The target is a class I SAM-dependent methyltransferase from Burkholderiaceae, possibly just one domain of it.

Target sequence: MSFSTRYSQYYDLFYHEKNYKAEAAFVTDLLGRYGIVSGHLMDLGCGTGRHAAELAATGFSVSGIDMSFDMLARADARRTSLPGTVAKRLKFQQGDARSVRTEELYDAVVSLFHVASYQTTNADFMAMCHTAATHLPRSGLFLFDCWYGPAVLADPPKVRIKRATSDETAVIRIAEPLMRPHENTVTVNYTIMMTDGKTQCVETVLETHVMRYMFKPEVELMLDLSGFEVLDSVRWMGGELSAADLSATFVARKR

Starting nanobody, numbered sequentially along the chain: DVQLQESGGGSVQAGGSLTLSCTASGLDNDYYYLGWYRQAPGKERELIATIVSDGTTRYKDSVQGRFIITRDNTGDNTKSTVTLQMNRLKPEDTAVYYCNTLDVETDEDTWGQGTRVTVSS

The two are predicted to dock like this:
């Protein structure tokens, strides 16, 4: 029985209710609004491939990129569980969002579920933008979501306890945030306690995540400096972006 | 119920080779991920090689080019044998090696009991 096994179960249990199909539909609709209705997508930070699989199911060819060997192994398993017509449109490759080079061009680059907010410095975010630019032809699209600064400042993250239970596992996650406003980051220290439903053994995992909350003027500037024209900024999952929205979506076109 | 049985561990001098085998039985769907993990003394268990039903393999950088995972699925979806050919072994490869499978529907991992590999200088 390994630590990584329980951690994988924790991750899927917590995100099992996340509606990846609806999120992929939103992404597809937004790309279509700006002229990309089919073709080849690069998914920067694809994780276990849940978004990529749903995007492939709508007809795109998708190349998923992630740094994590473990995430990609699970993405491969997910691909082979899909109908052959969908599975053949999915590929997964290990790479860093800041530096990966596939030697291909894509119709659009997407980066979903706050991958952009893990780029906590301007240099890192611009490196990610340069990766996207390198993989796009003129007029290709870069679409990403991020943690939205106005909402974070209006209601700063607080200590949170979240519980999830299945027949196999009970999970308690304690999140202890620390604001670093001079850097526009939040450090969240997670304590994750996973109880095996059969043995009642408890495994505890400690994680630290540093995430950047981002503001529209700085995102637009860094995109502009990276050769992009910003076409849209909307609430994640649709609607007009407001100061109360925790997640913002940006669509940019390569010049 | 899926059961995994590893074999082939032992002691070898640096530069040598070993082949590990894992027999998976009780498989009840067409597709399983099969993987090898290892746990060195005092360290966390780490994934080092995987093979999926379409033959796609992945290797951790530390074993790429030295280890080869292969799968023999003799036409029976309920049984599979996976091997890990380990070449040019180094002392840092000393670990307990575990075979693993994943049920994609439930995200449940199943583990073997492990087989020890010791690589001496």
């Amino acid at each position: 029985m390994s630590f990584s096994t329980r951690y994988s179960q924790y991750y899927d249990l917590f995100y099992h209710e996340k509606n990846y199909k609806a999120e992929a539909a939103f992404v597809t609709d937004l790309l279509g609004r700006y002229g990309i209705v089919s073709g080849h997508l690069m998914d920067l930070g694809c994780g276990t491939g849940r978004h990529a699989a749903e995007l492939a199911a709508t007809g795109f060819s998708v190349s998923g990129i992630d740094m994590s060997f473990d995430m990609l192994a699970r993405a491969d398993a997910r691909r082979t569980s899909l109908p052959g017509t969908v599975a053949k449109r999915l590929k997964f490759q290990q790479g860093d969002a800041r530096s990966v080079r596939t030697e291909e061009l894509y119709d659009a680059v997407v980066s979903l579920f706050h991958v952009a907010s893990y780029q906590t410095t301007n240099a890192d975010f611009m490196a990610m933008c340069h990766t996207a630019a390198t993989h796009l032809p003129r007029s290709g699209l870069f679409l990403f979501d991020c943690w939205y600064g106005p909402a974070v400042l209006a209601d700063p993250p607080k200590v949170r306890i979240k519980r999830a239970t299945s027949d196999e596992t009970a999970v308690i996650r304690i999140a202890e945030p620390l604001m670093r406003p001079h850097e526009n980051t939040v450090t969240v220290n997670y304590t994750i306690m996973m109880t095996d439903g059969k043995t009642q053994c408890v495994e505890t995992v400690l994680e630290t995540h540093v995430m950047r909350y981002m503001f529209k003027p700085e995102v637009e500037l860094m995109l502009d400096l990276s050769g992009f024209e910003v076409l849209d900024s909307v609430r994640w999952m649709g609607g007009e972006l407001s100061a109360a929205d925790l997640s913002a979506t940006f669509v940019a076109r390569k010049r | 119920d899926v059961q995994l049985q590893e074999s082939g561990g032992g002691s070898v001098q640096a530069g040598g080779s070993l082949t590990l085998s894992c027999t998976a039985s009780g498989l009840d769907n067409d597709y399983y991920y099969l993987g090898w993990y290892r746990q060195a003394p005092g360290k966390e268990r780490e994934l080092i090689a995987t093979i999926v039903s379409d033959g796609t393999t992945r290797y951790k950088d530390s074993v790429q080019g030295r280890f080869i995972i292969t799968r023999d699925n003799t036409g029976d979806n309920t049984k599979s044998t996976v091997t890990l050919q380990m070449n040019r072994l180094k002392p840092e490869d000393t670990a307990v090696y575990y075979c693993n499978t994943l049920d994609v529907e439930t995200d449940e991992d199943t583990w073997g009991q492990g087989t020890r590999v010791t690589v001496s200088s």

The structures and binding effects described here are computed, not measured.

Q: The binder's Asp109, in CDR3, rests on target Thr5 and forms a salt bridge with Arg74. What is the predicted binding outcome of D109Q?

A: An improvement, so this variant becomes the working design. Gln109 only grazes target Gln9, Arg74 and Glu168. Elsewhere, binder Tyr31 and Thr50 gain packing while Arg58 and Val104 lose some. Shedding a negative charge near Glu168 may outweigh the lost salt bridge.

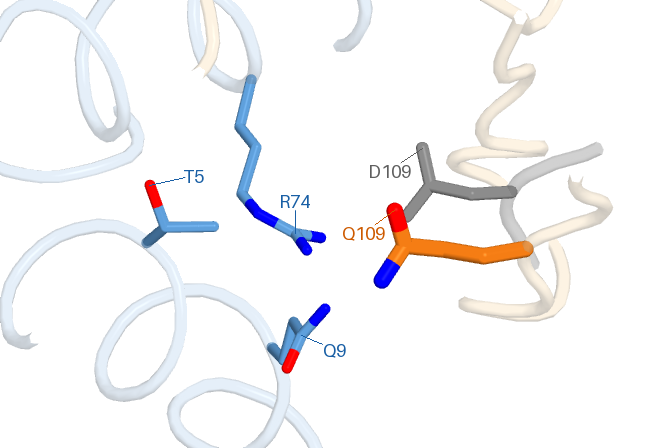
D109Q near target Thr5, Gln9 and Arg74, with the old side chain gray, the new one orange and target residues blue. Here and below, any dashes link polar atoms that lie close in one sampled model; the text goes by what most predictions agree on, which may be fewer bonds.

Q: Binder Tyr31 (CDR1) lies against target Ser81, Tyr59 (CDR2) brushes Phe69, and Leu102 (CDR3) rests on Arg74. Binder Arg58 (CDR2) contacts target Phe69 and Leu72, pairs with Asp76 and hydrogen-bonds to the Phe92 backbone. Is Y31R+R58V+Y59F+L102T predicted to bind more poorly than the working design?

A: Yes, far more poorly. The nanobody adopts a different pose, with Val58 on target Lys21 and Ala22 and Thr102 lacking a steady partner. Losing Arg58's polar bonds is a plausible cause, but this step cannot separate the substitutions.

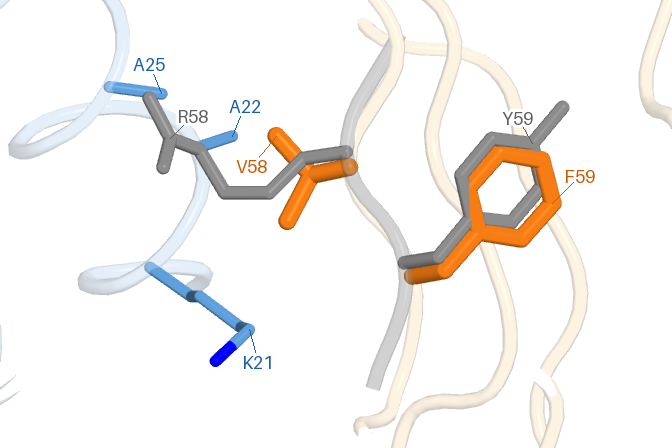
R58V and Y59F near target Lys21, Ala22 and Ala25, with the old binder laid onto the new pose.

Q: R58I alone replaces the binder arginine touching target Phe69, Leu72, Asp76 and Phe92. Would this variant be expected to bind less well?

A: Yes, it is predicted to bind much less well. The pose again changes, leaving Ile58 on target Ala244. Isoleucine can supply neither the salt bridge nor the backbone hydrogen bond, which suggests that arginine anchors the nanobody at its site.

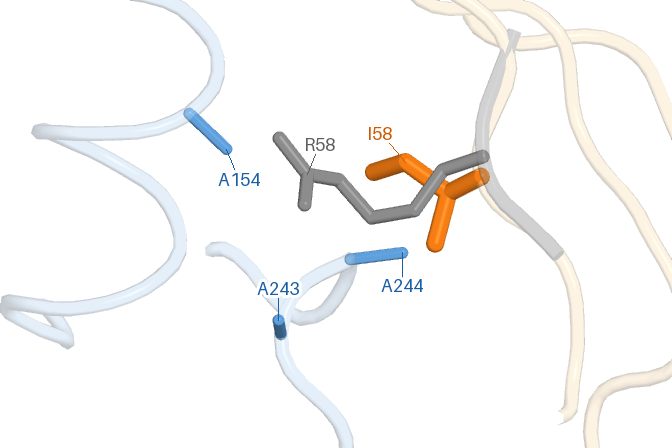
R58I near target Ala154, Ala243 and Ala244, with the old binder laid onto the new pose.

Q: Binder Tyr59 only brushes target Phe69. Does Y59W give the target a stronger predicted partner?

A: No, a weaker one. Trp59 touches Phe69 just as lightly, so the larger ring adds no useful packing. The contacts do not explain the decline.

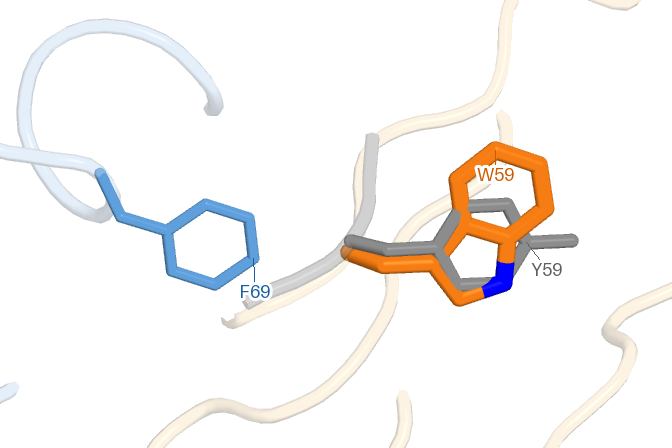
Y59W beside target Phe69.

Q: Binder Leu102 rests on target Arg74. What is the computed effect of L102H on binding?

A: A reduction. His102 still meets Arg74, but the binder's framework Lys60 loses contact with target Phe69. Flexible, nonpolar leucine may suit the arginine's hydrocarbon stem better than a polar ring does.

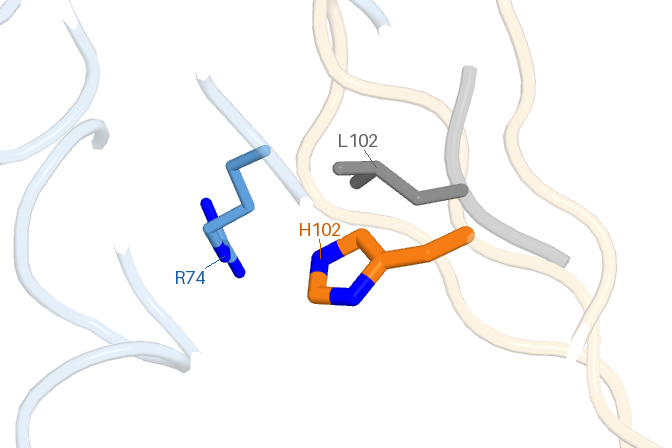
L102H beside target Arg74.

Q: Binder Tyr31 lies against target Ser81. Is Y31R, by itself, predicted to make a poorer binder?

A: No, a better one, and it joins D109Q in the working design. Arg31 lies against the same serine and forms no new salt bridge, so the contacts leave the gain unexplained.

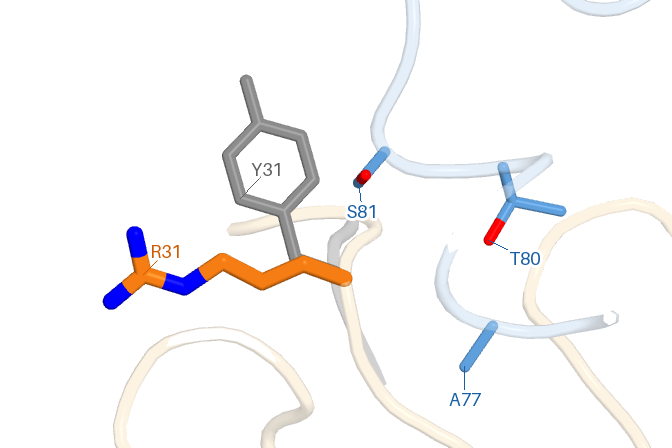
Y31R near target Ala77, Thr80 and Ser81.

Q: Binder Tyr33, in CDR1, covers Ala73, Arg74 and Ala77 on a target helix. Would one expect Y33L to bind less well?

A: No, comparable binding is expected, and the substitution is set aside. Leu33 covers the same residues, while binder Arg58 and Glu108 gain packing on target Asp76 and Asp167, respectively. This alanine-rich patch seems to need a nonpolar partner, though not necessarily an aromatic one.

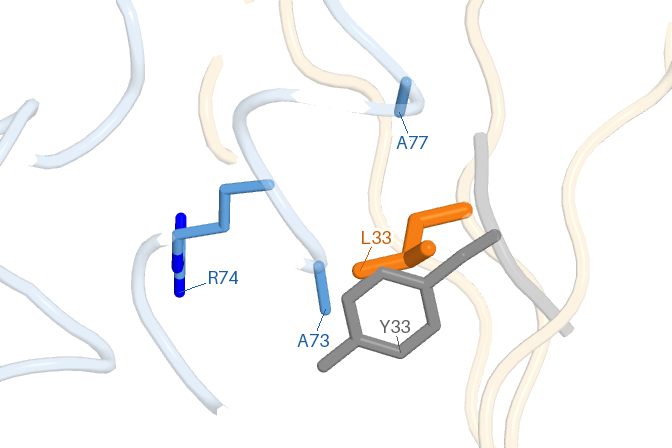
Y33L against target Ala73, Arg74 and Ala77.

Q: Binder Asp107, in CDR3, makes only glancing contact with target Leu13. Does D107E yield a stronger partner in the prediction?

A: No, an equivalent one, so the working design stands. The longer Glu107 forms a salt bridge with target Arg74 but also presses against the negative Asp12. Attraction and repulsion may roughly cancel.

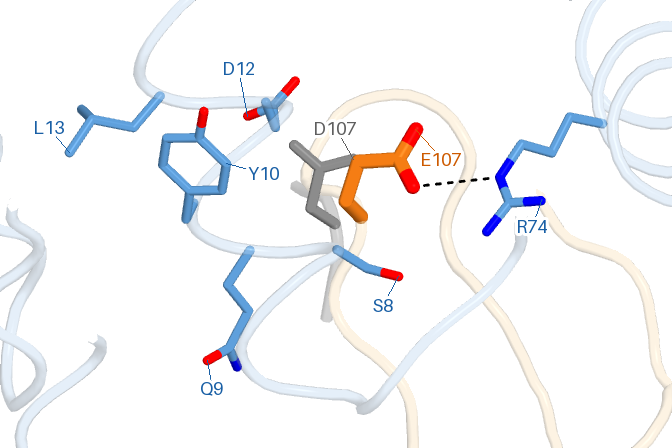
D107E near target Gln9, Asp12, Leu13 and Arg74.

Q: In the binder, Arg31 touches target Ser81, Tyr33 covers Ala73, Arg74 and Ala77, Asp107 grazes Leu13, and Glu108 (CDR3) sits against the like-charged Glu168. What is the predicted outcome of R31G+Y33L+D107E+E108R?

A: An improvement, and all four substitutions enter the working design. Arg108 forms a salt bridge with target Asp167, Leu33 keeps the helix contacts, Gly31 skims the surface, and Glu107 sits near Asp12. Binder Glu105 gains a hydrogen bond to target Ser81, and Arg58 gains packing on Asp76. Turning repulsion into attraction at position 108 is an appealing explanation, since Y33L and D107E were each neutral alone, but E108R is not isolated.

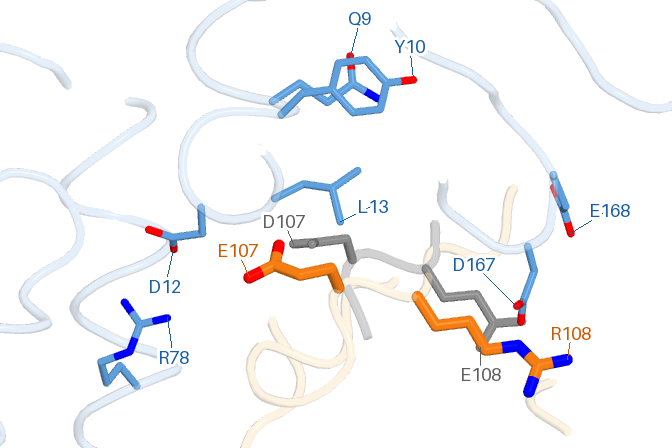
D107E and E108R near target Asp12, Arg78, Asp167 and Glu168.

Q: Binder Gly31 skims target Ala77, Thr80 and Ser81, and Val52 (CDR2) nestles against Asp76, Ala77 and Thr80. Binder Tyr59 brushes target Phe69, and Glu105 (CDR3) hydrogen-bonds to Ser81. Is G31Y+V52Y+Y59F+E105D a poorer binder in the model?

A: Yes, by a wide margin. Tyr31 packs against target Thr80 and Ser81, Tyr52 hydrogen-bonds to the Ala73 backbone, and Phe59 still brushes Phe69. However, the shorter Asp105 loses its hydrogen bond, as does the backbone of binder Asp30 with target Thr80, and binder Leu33 and Thr50 lose packing. The added rings may crowd the helix, though no single substitution can be blamed.

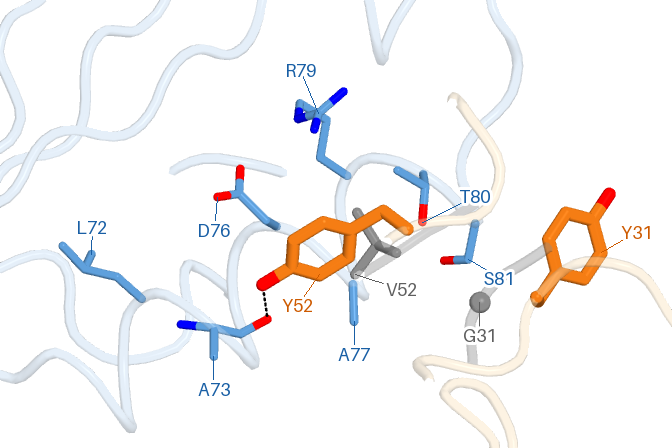
V52Y and G31Y near target Ala73, Asp76, Ala77, Thr80 and Ser81.

Q: Binder Ser53, in CDR2, lightly touches target Thr80. Would S53T be expected to bind less well?

A: No, similar binding is predicted, and Ser53 stays. Thr53 is equally peripheral, so its extra methyl group probably has little to pack against.

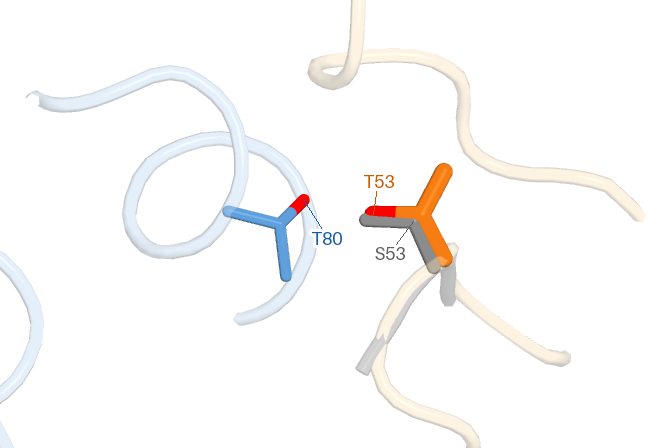
S53T beside target Thr80.

Q: Binder Leu33 covers target Ala73, Arg74 and Ala77, and Thr56 (CDR2) hydrogen-bonds to Arg79. Binder Leu102 rests on target Arg74, and Arg108 pairs with Asp167. Does L33N+T56Y+L102A+R108H make a stronger predicted partner?

A: No, a far weaker one, and the pose shifts. Asn33 hydrogen-bonds to the target's Ala73 backbone but leaves Arg74, and Tyr56 trades Arg79 for packing on Asp76. Ala102 has no stable contact, and His108 merely grazes target Glu168. Losing nonpolar cover and polar bonds together probably explains the drop, with each substitution's share unknown.

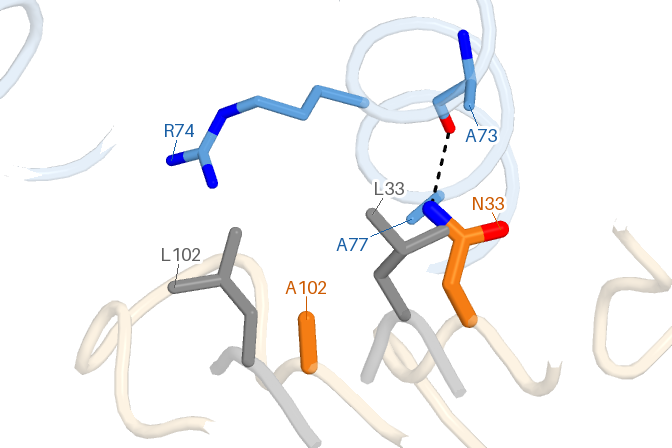
L33N and L102A near target Ala73, Arg74 and Ala77.

Q: Binder Gly31 skims the target helix around Ser81, Thr56 bonds to Arg79, and Val104 (CDR3) touches Ala77 and Arg78. Binder Arg58 engages target Phe69, Leu72, Asp76 and Phe92. What is the modelled binding outcome of G31N+T56I+R58Y+V104F?

A: A large reduction, with a shifted pose. Tyr58 hydrogen-bonds to target Asp76 but lacks the salt bridge and the Phe92 bond. Ile56 cannot hydrogen-bond to Arg79, Asn31 grazes Ser81, and Phe104 adds contact with Arg74. The result fits Arg58's apparent anchoring role, although the other substitutions may contribute.

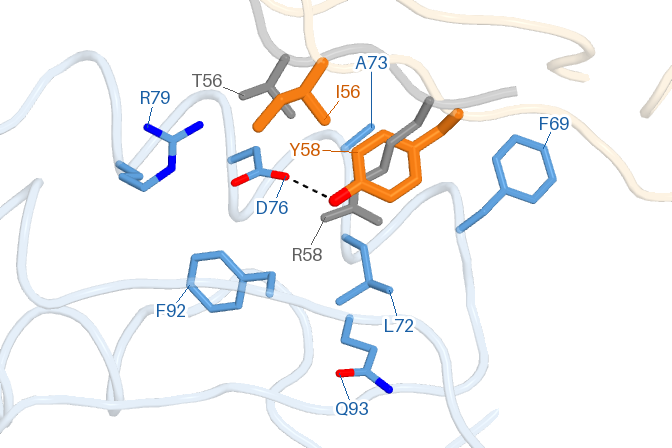
R58Y and T56I near target Phe69, Leu72, Asp76, Arg79 and Phe92.

Q: Binder Tyr59 still brushes target Phe69. Is Y59F alone predicted to bind more poorly?

A: No, about equally, and Tyr59 stays. Phe59 makes the same light contact, so the hydroxyl appears dispensable. Y59F alone is therefore unlikely to explain the earlier declines that included it.

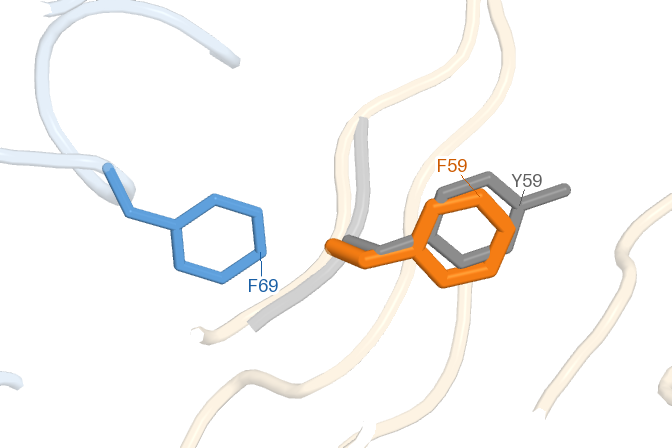
Y59F beside target Phe69.

The best design overall carries Y31G+Y33L+D107E+E108R+D109Q relative to the start. It has a confidently modelled interface and is predicted to bind far better than the starting nanobody.

Final sequence: DVQLQESGGGSVQAGGSLTLSCTASGLDNDGYLLGWYRQAPGKERELIATIVSDGTTRYKDSVQGRFIITRDNTGDNTKSTVTLQMNRLKPEDTAVYYCNTLDVETERQTWGQGTRVTVSS

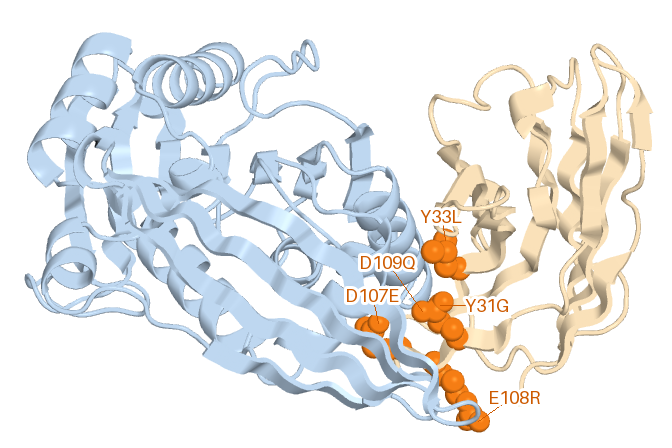
The final complex, with the target pale blue, the binder pale orange and side chains that differ from the start as orange spheres.

The predictions favor a binder that grips the target helix running from Phe69 to Ser81. The clearest requirement is arginine at binder position 58, pairing with target Asp76 and bonding to the Phe92 backbone. Nonpolar side chains cover the helix: leucine or tyrosine at 33, leucine at 47 and 102, and compact valines at 52 and 104. Along the polar edge, binder Asp54 and Thr56 hold target Arg79, and Glu105 bonds to Ser81.

The favored CDR3 is also less acidic than the original, with binder Gln109 hydrogen-bonding to target Gln9 and Arg108 pairing with Asp167. Small changes at binder positions 53, 59 and 107 make little predicted difference. The predictions argue against replacing Arg58 and against tryptophan at 59 or histidine at 102. Less certainly, because these changes come only in combinations, they disfavor bulky rings at 52 and 56 and the loss of nonpolar cover at 33.